Client: My target is the damage-inducible protein DinB from Paenibacillus: MAKMKTITSMIEHQLWANAEIMRKLQLGETNDAAQLRLLRHMAIAEQVWLLRLQGKSTLDLKLWEEGDAGETLELMQANVQGYRAYMEQLTEEELERIVEYTNQQGQPFRTPVRDILLQVALHGQYHRGQFNRRIVELGGEPVVFDYIAYARL

The starting minibinder is: MKLSFSEQMNLAQKLASDPKVSPEEIAEFLREVFEENGFDKSLAEQALDMFLEELDPRRAIEIRRAVFR

Folding the sequences together gives this model.
Amino acid sequence: MAKMKTITSMIEHQLWANAEIMRKLQLGETNDAAQLRLLRHMAIAEQVWLLRLQGKSTLDLKLWEEGDAGETLELMQANVQGYRAYMEQLTEEELERIVEYTNQQGQPFRTPVRDILLQVALHGQYHRGQFNRRIVELGGEPVVFDYIAYARL
Amino acid sequence: MKLSFSEQMNLAQKLASDPKVSPEEIAEFLREVFEENGFDKSLAEQALDMFLEELDPRRAIEIRRAVFR
Repeated sequence: MAKMKTITSMIEHQLWANAEIMRKLQLGETNDAAQLRLLRHMAIAEQVWLLRLQGKSTLDLKLWEEGDAGETLELMQANVQGYRAYMEQLTEEELERIVEYTNQQGQPFRTPVRDILLQVALHGQYHRGQFNRRIVELGGEPVVFDYIAYARL
Repeated sequence: MKLSFSEQMNLAQKLASDPKVSPEEIAEFLREVFEENGFDKSLAEQALDMFLEELDPRRAIEIRRAVFR
């Protein structure tokens, strides 16, 4: 179904885009404290949504954690593995499954898997823009994260 | 022993979860956190974006306005 293909492409784009960030972390090219905070936020958000997809509690997670480049890379690597495993088992029926969860304010929600995956992809791309802005502020070259660049591969 | 930036932001998240705490009170706490950590406006806006993501949109708008008033 067209919905499945679109959602899959958005998550595959995220995995591709995050791989470039992980390469920078691995090479020691990302040491700025603000960049690391941003990357950890993105990774924690990805982890939160994956846990929700898996029916697991997120109540014990801290939204803000200190961490160095190595710890950040480990979390991103775990997320890549988790989302790949989830997407490998994704079906049309699973896309429409309703996930129940509670946000930080204690409000309950019921959200289809497809909207959770859209949130994951769009949230990641939003903050990758901020990542690039910080790169430019530090005098570096921004990374190409454009979906269309990924789609042309 | 001073609280880290992350510890201060987690406390702010707990405050924001309490509907009895006003947007102005949350904003004041956040302004102090940003000042103590030497954030310029760009870094404060970035951190605020991340902070507001799971909050009710009306409350988030009110907090954002109050932080930069």

How does it sit?

Consultant: Every structure and binding outcome here is computed, not measured. The binder's first helix lies along a target loop, with Phe5, Ser6, Met9 and Asn10 gathered around target Trp64. From the third helix, Met50 rests against target Leu38, His41 and Trp64, while Glu53 hydrogen-bonds to target His41, His123 and His127. Each variant is built on and compared with the best design so far, the reference.

Client: What do the binder substitutions F39Y and Q46E do?

Consultant: Predicted affinity is higher, and both carry forward. Tyr39 hydrogen-bonds to target Arg37, where phenylalanine only packed. Glu46 still touches target Leu38, adds Gln130 and forms a salt bridge with Arg133. Either substitution could account for the gain.

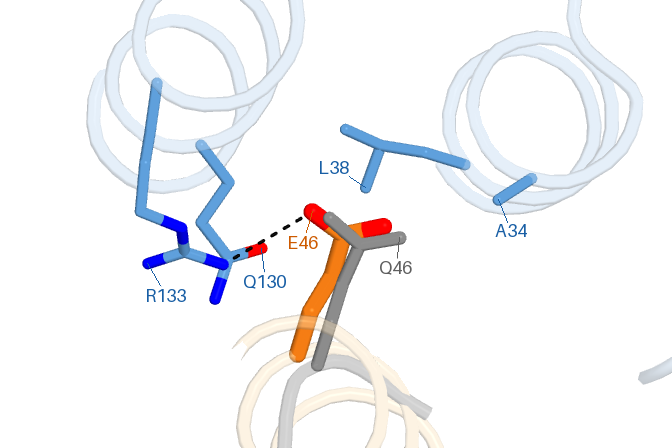
Q46E, with the old side chain gray, the new one orange, and target Leu38, Gln130 and Arg133 blue. Dashes in these pictures mark polar contacts in a single prediction; only those that persist from model to model count as bonds in the text.

Client: And E54A with L55V?

Consultant: This variant comes out ahead in the prediction and becomes the reference. In the third helix, Ala54 gives up a salt bridge to target Arg52 and a hydrogen bond to the Gln104 backbone. In the adjoining loop, Leu55 grazed target Gln105, and valine makes no lasting contact. These losses don't explain the improvement.

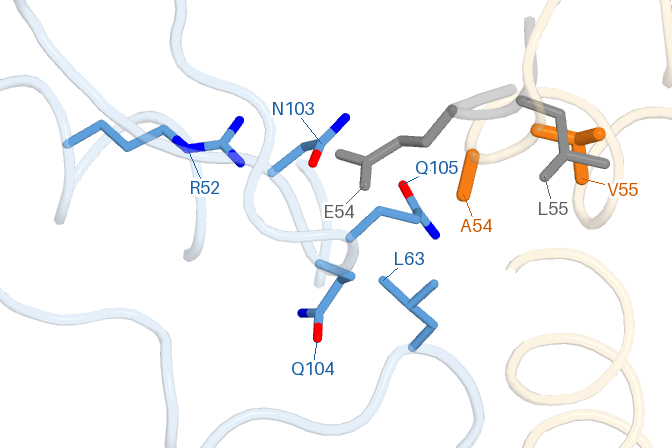
E54A and L55V near target Arg52, Leu63, Gln104 and Gln105.

Client: How does E46F fare?

Consultant: It falls behind in the prediction. The ring lies against target Gln130 and Arg133 but cannot form glutamate's salt bridge, which suggests that charge matters here.

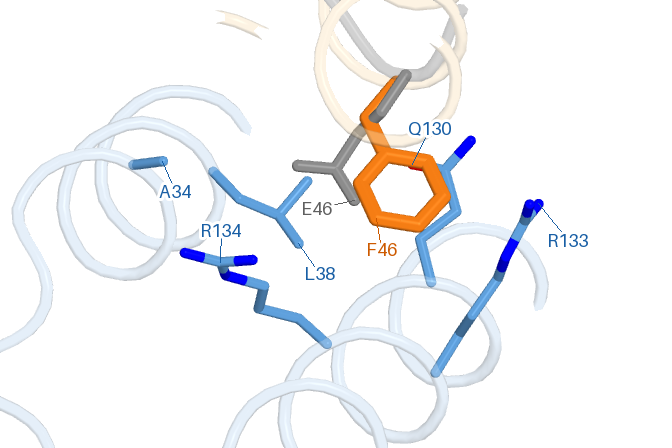
E46F beside target Leu38, Gln130 and Arg133.

Client: What about F5M, in the first helix?

Consultant: Predicted affinity is essentially unchanged, so Phe5 stays. Methionine keeps the contact with target Arg37 but loses Trp64. Binder Tyr39 picks up target Ala34, perhaps compensating.

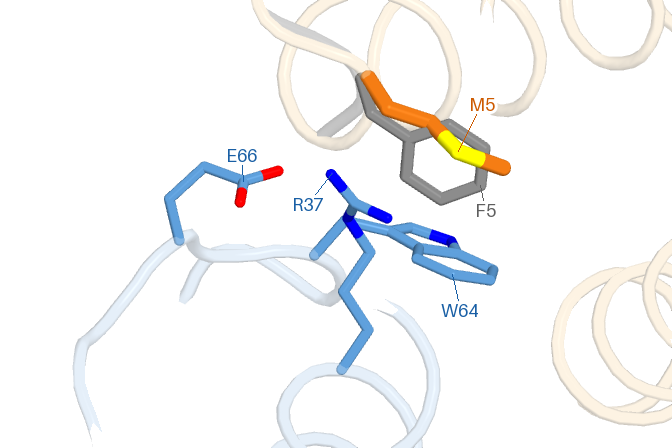
F5M with target Arg37, Trp64 and Glu66.

Client: Suppose S4V is paired with M50F?

Consultant: Predicted affinity is much lower. Loop residue 4 touches target Glu66 either way. Phe50 adds target Met42, His123 and His127 to methionine's contacts, but binder Glu53 loses its hydrogen bond to target His41, and binder Ser6 loses bonds to the target backbone. The ring may crowd the site, though this pair cannot assign the blame.

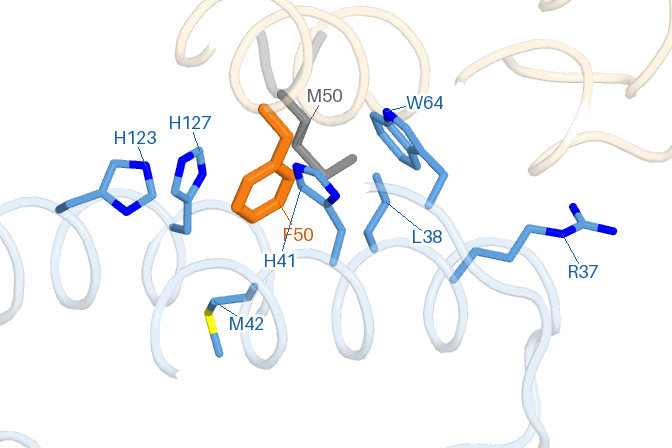
M50F among target Leu38, His41, Met42, Trp64, His123 and His127.

Client: What happens with S17T and E53H?

Consultant: They come out far behind in the prediction. Thr17, in the first helix, meets target Gln105 as serine did. His53 leans on target Tyr126 and abandons glutamate's hydrogen bonds to the histidines, the likelier cause of the drop.

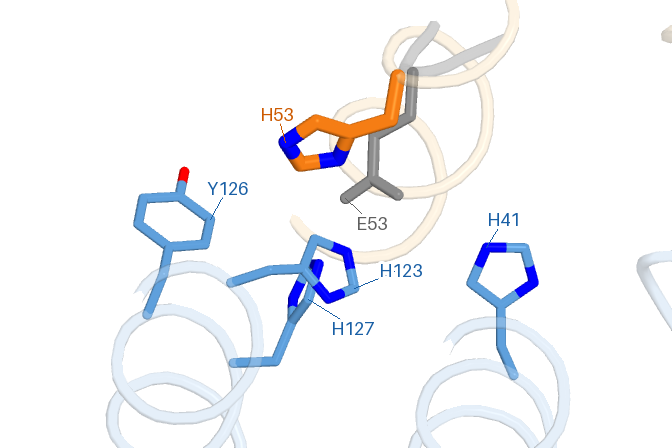
E53H with target His41, His123, Tyr126 and His127.

Client: And Q13R together with F51W?

Consultant: Predicted affinity is far lower. In the first helix, Gln13 rested on target Leu63, whereas arginine only brushes Leu63 and Trp64. In the third, Trp51 engages target Trp64 more than phenylalanine did, yet binder Ser6 loses contacts with target Glu65 and Glu66. Either larger side chain might disturb the fit along that loop.

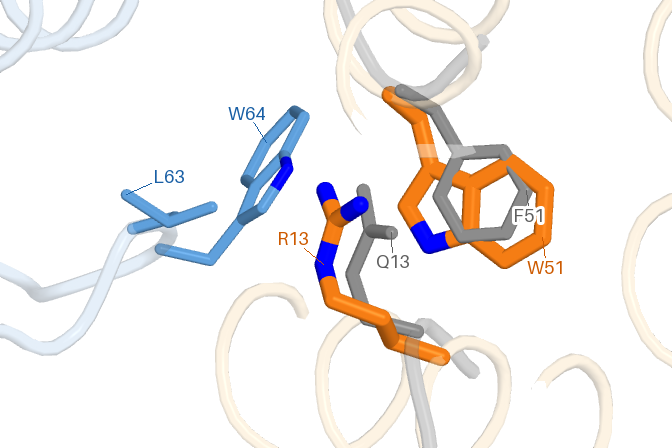
Q13R and F51W beside target Leu63 and Trp64.

Client: What does E46D do?

Consultant: It comes out ahead in the prediction and joins the reference. Aspartate keeps the salt bridge to target Arg133, leaves Leu38 and gains a hydrogen bond to Gln130. The shorter side chain plausibly places its charge better. Elsewhere, binder Tyr39 gains target Ala34, although binder Ser42 loses its bond to target Glu137 and binder Asp40 now sits near that like charge.

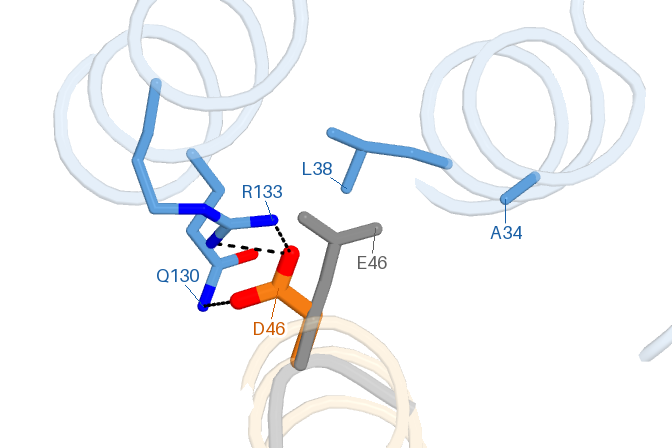
E46D with target Leu38, Gln130 and Arg133.

Client: And the same substitution at position 53, E53D?

Consultant: Here predicted affinity is much lower. Aspartate hydrogen-bonds to target His123 but loses His41 and His127. Since the charge is unchanged, glutamate's reach appears to be what matters.

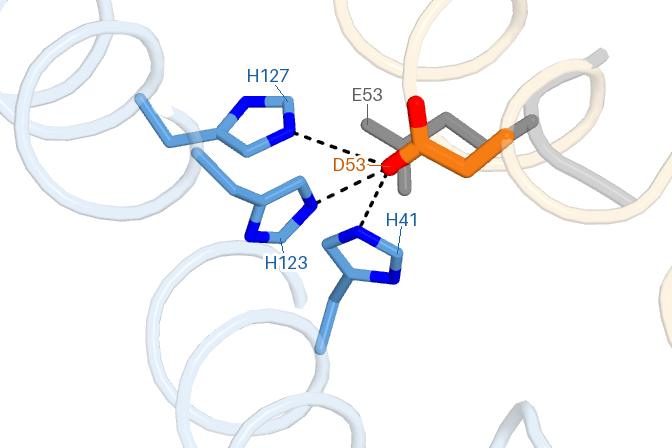
E53D facing target His41, His123 and His127.

Client: How about N10I with M50H?

Consultant: That variant lands far behind in the prediction, with no reliable placement on the target, so its new contacts are unknown. Asn10 hydrogen-bonded to the backbone of target Leu63 and Trp64, which isoleucine's side chain cannot do. Histidine brings a polar ring to Met50's largely hydrophobic site. Either could be responsible.

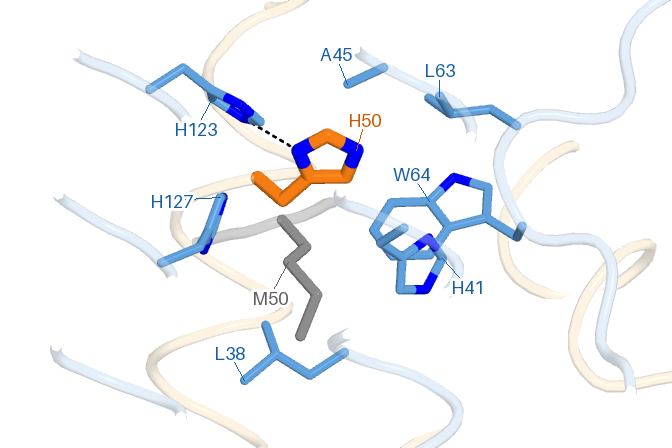
M50H with target Leu38, His41 and Trp64.

Client: What comes of Y39T and F51I?

Consultant: A much lower predicted affinity. In the binder loop, Tyr39 reached target Ala34 and Arg37, while the shorter threonine holds no stable contact. Ile51 meets target Trp64 more fully than phenylalanine, but binder Ser4 and Ser6 lose contacts along that target loop. The substitutions' effects can't be separated.

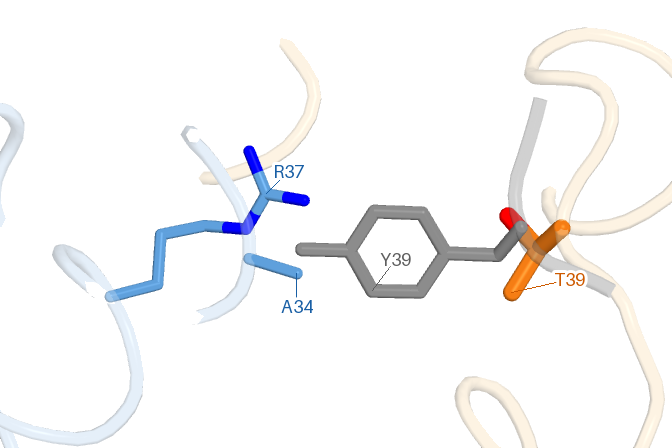
Y39T near target Ala34 and Arg37.

Client: And S4F combined with E53D?

Consultant: The prediction puts it far behind. Phe4 touches target Glu66 as serine did, while Asp53 merely grazes target His123 and binder Ser6 loses bonds to the target backbone. E53D was very costly alone, so it may suffice to explain this.

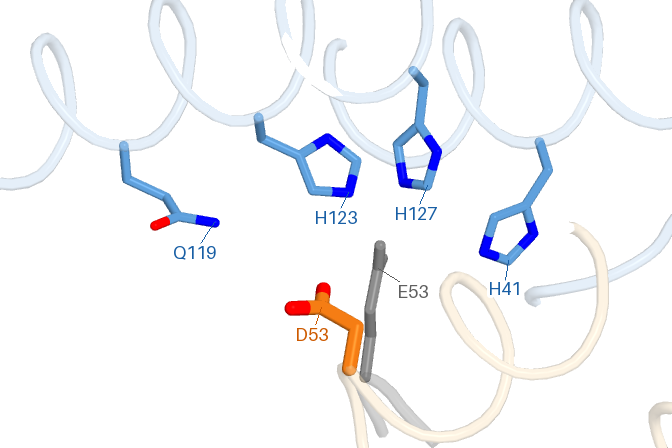
E53D among target His41, Gln119, His123 and His127.

Client: What about A47G and E53L, both in the third helix?

Consultant: Predicted affinity ends up far lower. Position 47 only skims the target before and after. Leucine's side chain cannot hydrogen-bond and makes only glancing contact with target His123 and His127, probably the main cost. Binder Ser4 and Ser6 also shed contacts, though Ser6 gains a bond to the backbone of target Trp64.

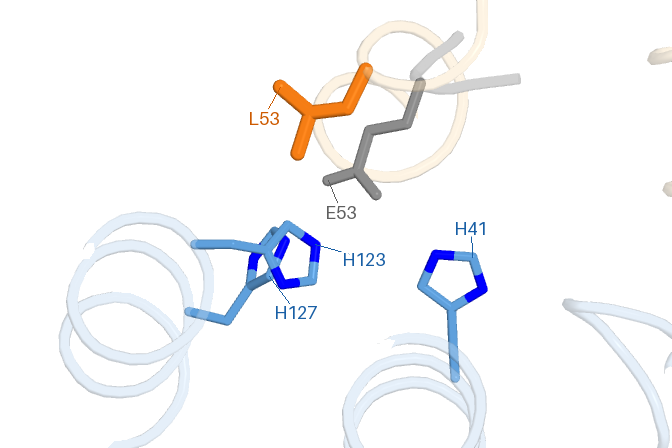
E53L beside target His41, His123 and His127.

Client: How does M50F do by itself?

Consultant: It comes out far behind in the prediction, so the earlier drop doesn't require S4V. Phenylalanine keeps methionine's partners and adds target Met42 and His127, but binder Glu53 no longer packs against target His123. A rigid ring seems to fit less well than a flexible chain, even while touching more of the target.

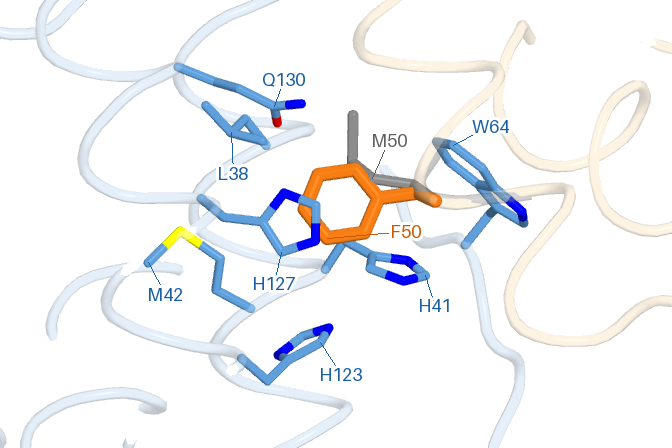
M50F with target Leu38, His41, Met42, Trp64, His123 and His127.

Client: And N10L?

Consultant: Predicted affinity is much lower. Leucine still lies against target Trp64 but forfeits the hydrogen bonds to the Leu63 and Trp64 backbone. Binder Ser6 shifts its bonding from target Glu65 to Trp64. Asparagine's amide likely holds the helix in register with this loop.

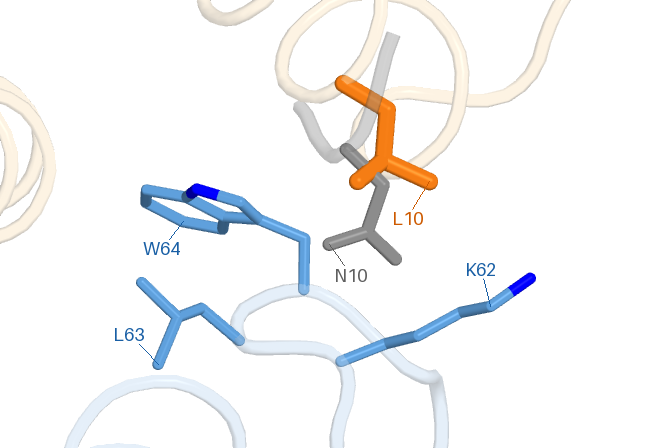
N10L alongside target Lys62, Leu63 and Trp64.

Client: What do F5I and M9A do together?

Consultant: They fall far behind in the prediction, and no dependable bound arrangement emerges. Phe5 and Met9 both covered target Trp64, with Phe5 also against Arg37. Smaller side chains may strip away too much hydrophobic contact, but neither substitution is isolated.

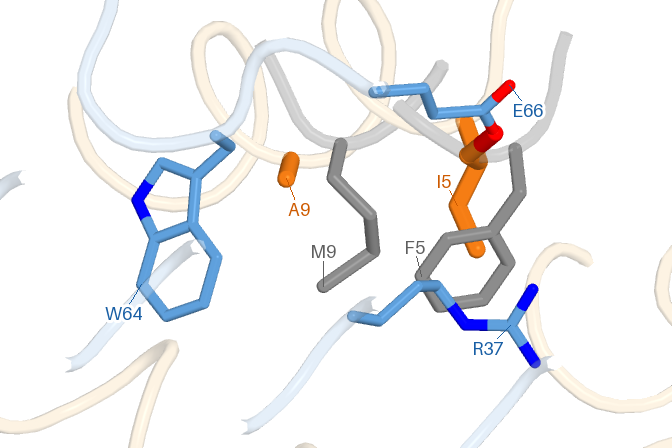
F5I and M9A with target Arg37, Trp64 and Glu66.

Client: Which design is best overall?

Consultant: The one carrying F39Y, Q46D, E54A and L55V. Its predicted affinity is far higher than the starting design's, and its interface is modelled with confidence.

Its sequence is: MKLSFSEQMNLAQKLASDPKVSPEEIAEFLREVFEENGYDKSLAEDALDMFLEAVDPRRAIEIRRAVFR

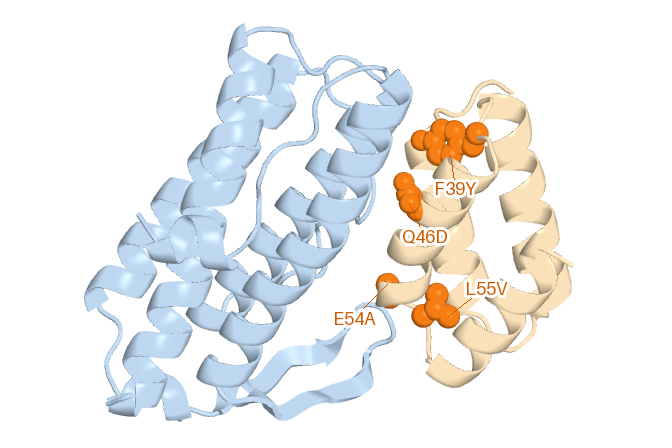
The whole final complex, with the target pale blue, the binder pale orange and side chains that differ from the start as orange spheres.

Client: So what does this target want from a binder?

Consultant: The predictions favor a third helix with glutamate at 53, long enough to span target His41, His123 and His127, and flexible methionine at 50. Position 46 does best with an acid, preferably aspartate, facing target Gln130 and Arg133. Binder Asp49 hydrogen-bonds to target Tyr126 and Gln130, though no variant tests it.

Along the target's Trp64 loop, they favor binder Asn10 for backbone hydrogen bonds, apparently supported by Ser6 and by sizeable hydrophobic side chains at 5 and 9. Tyrosine at 39, facing target Arg37, and smaller residues at 54 and 55 also look favorable, but only on the evidence of paired substitutions.

They argue against shortening Glu53 or removing its carboxylate, putting phenylalanine at 46 or 50, and making position 10 hydrophobic. Extra packing appears to be a poor trade here when it costs well-placed polar contacts.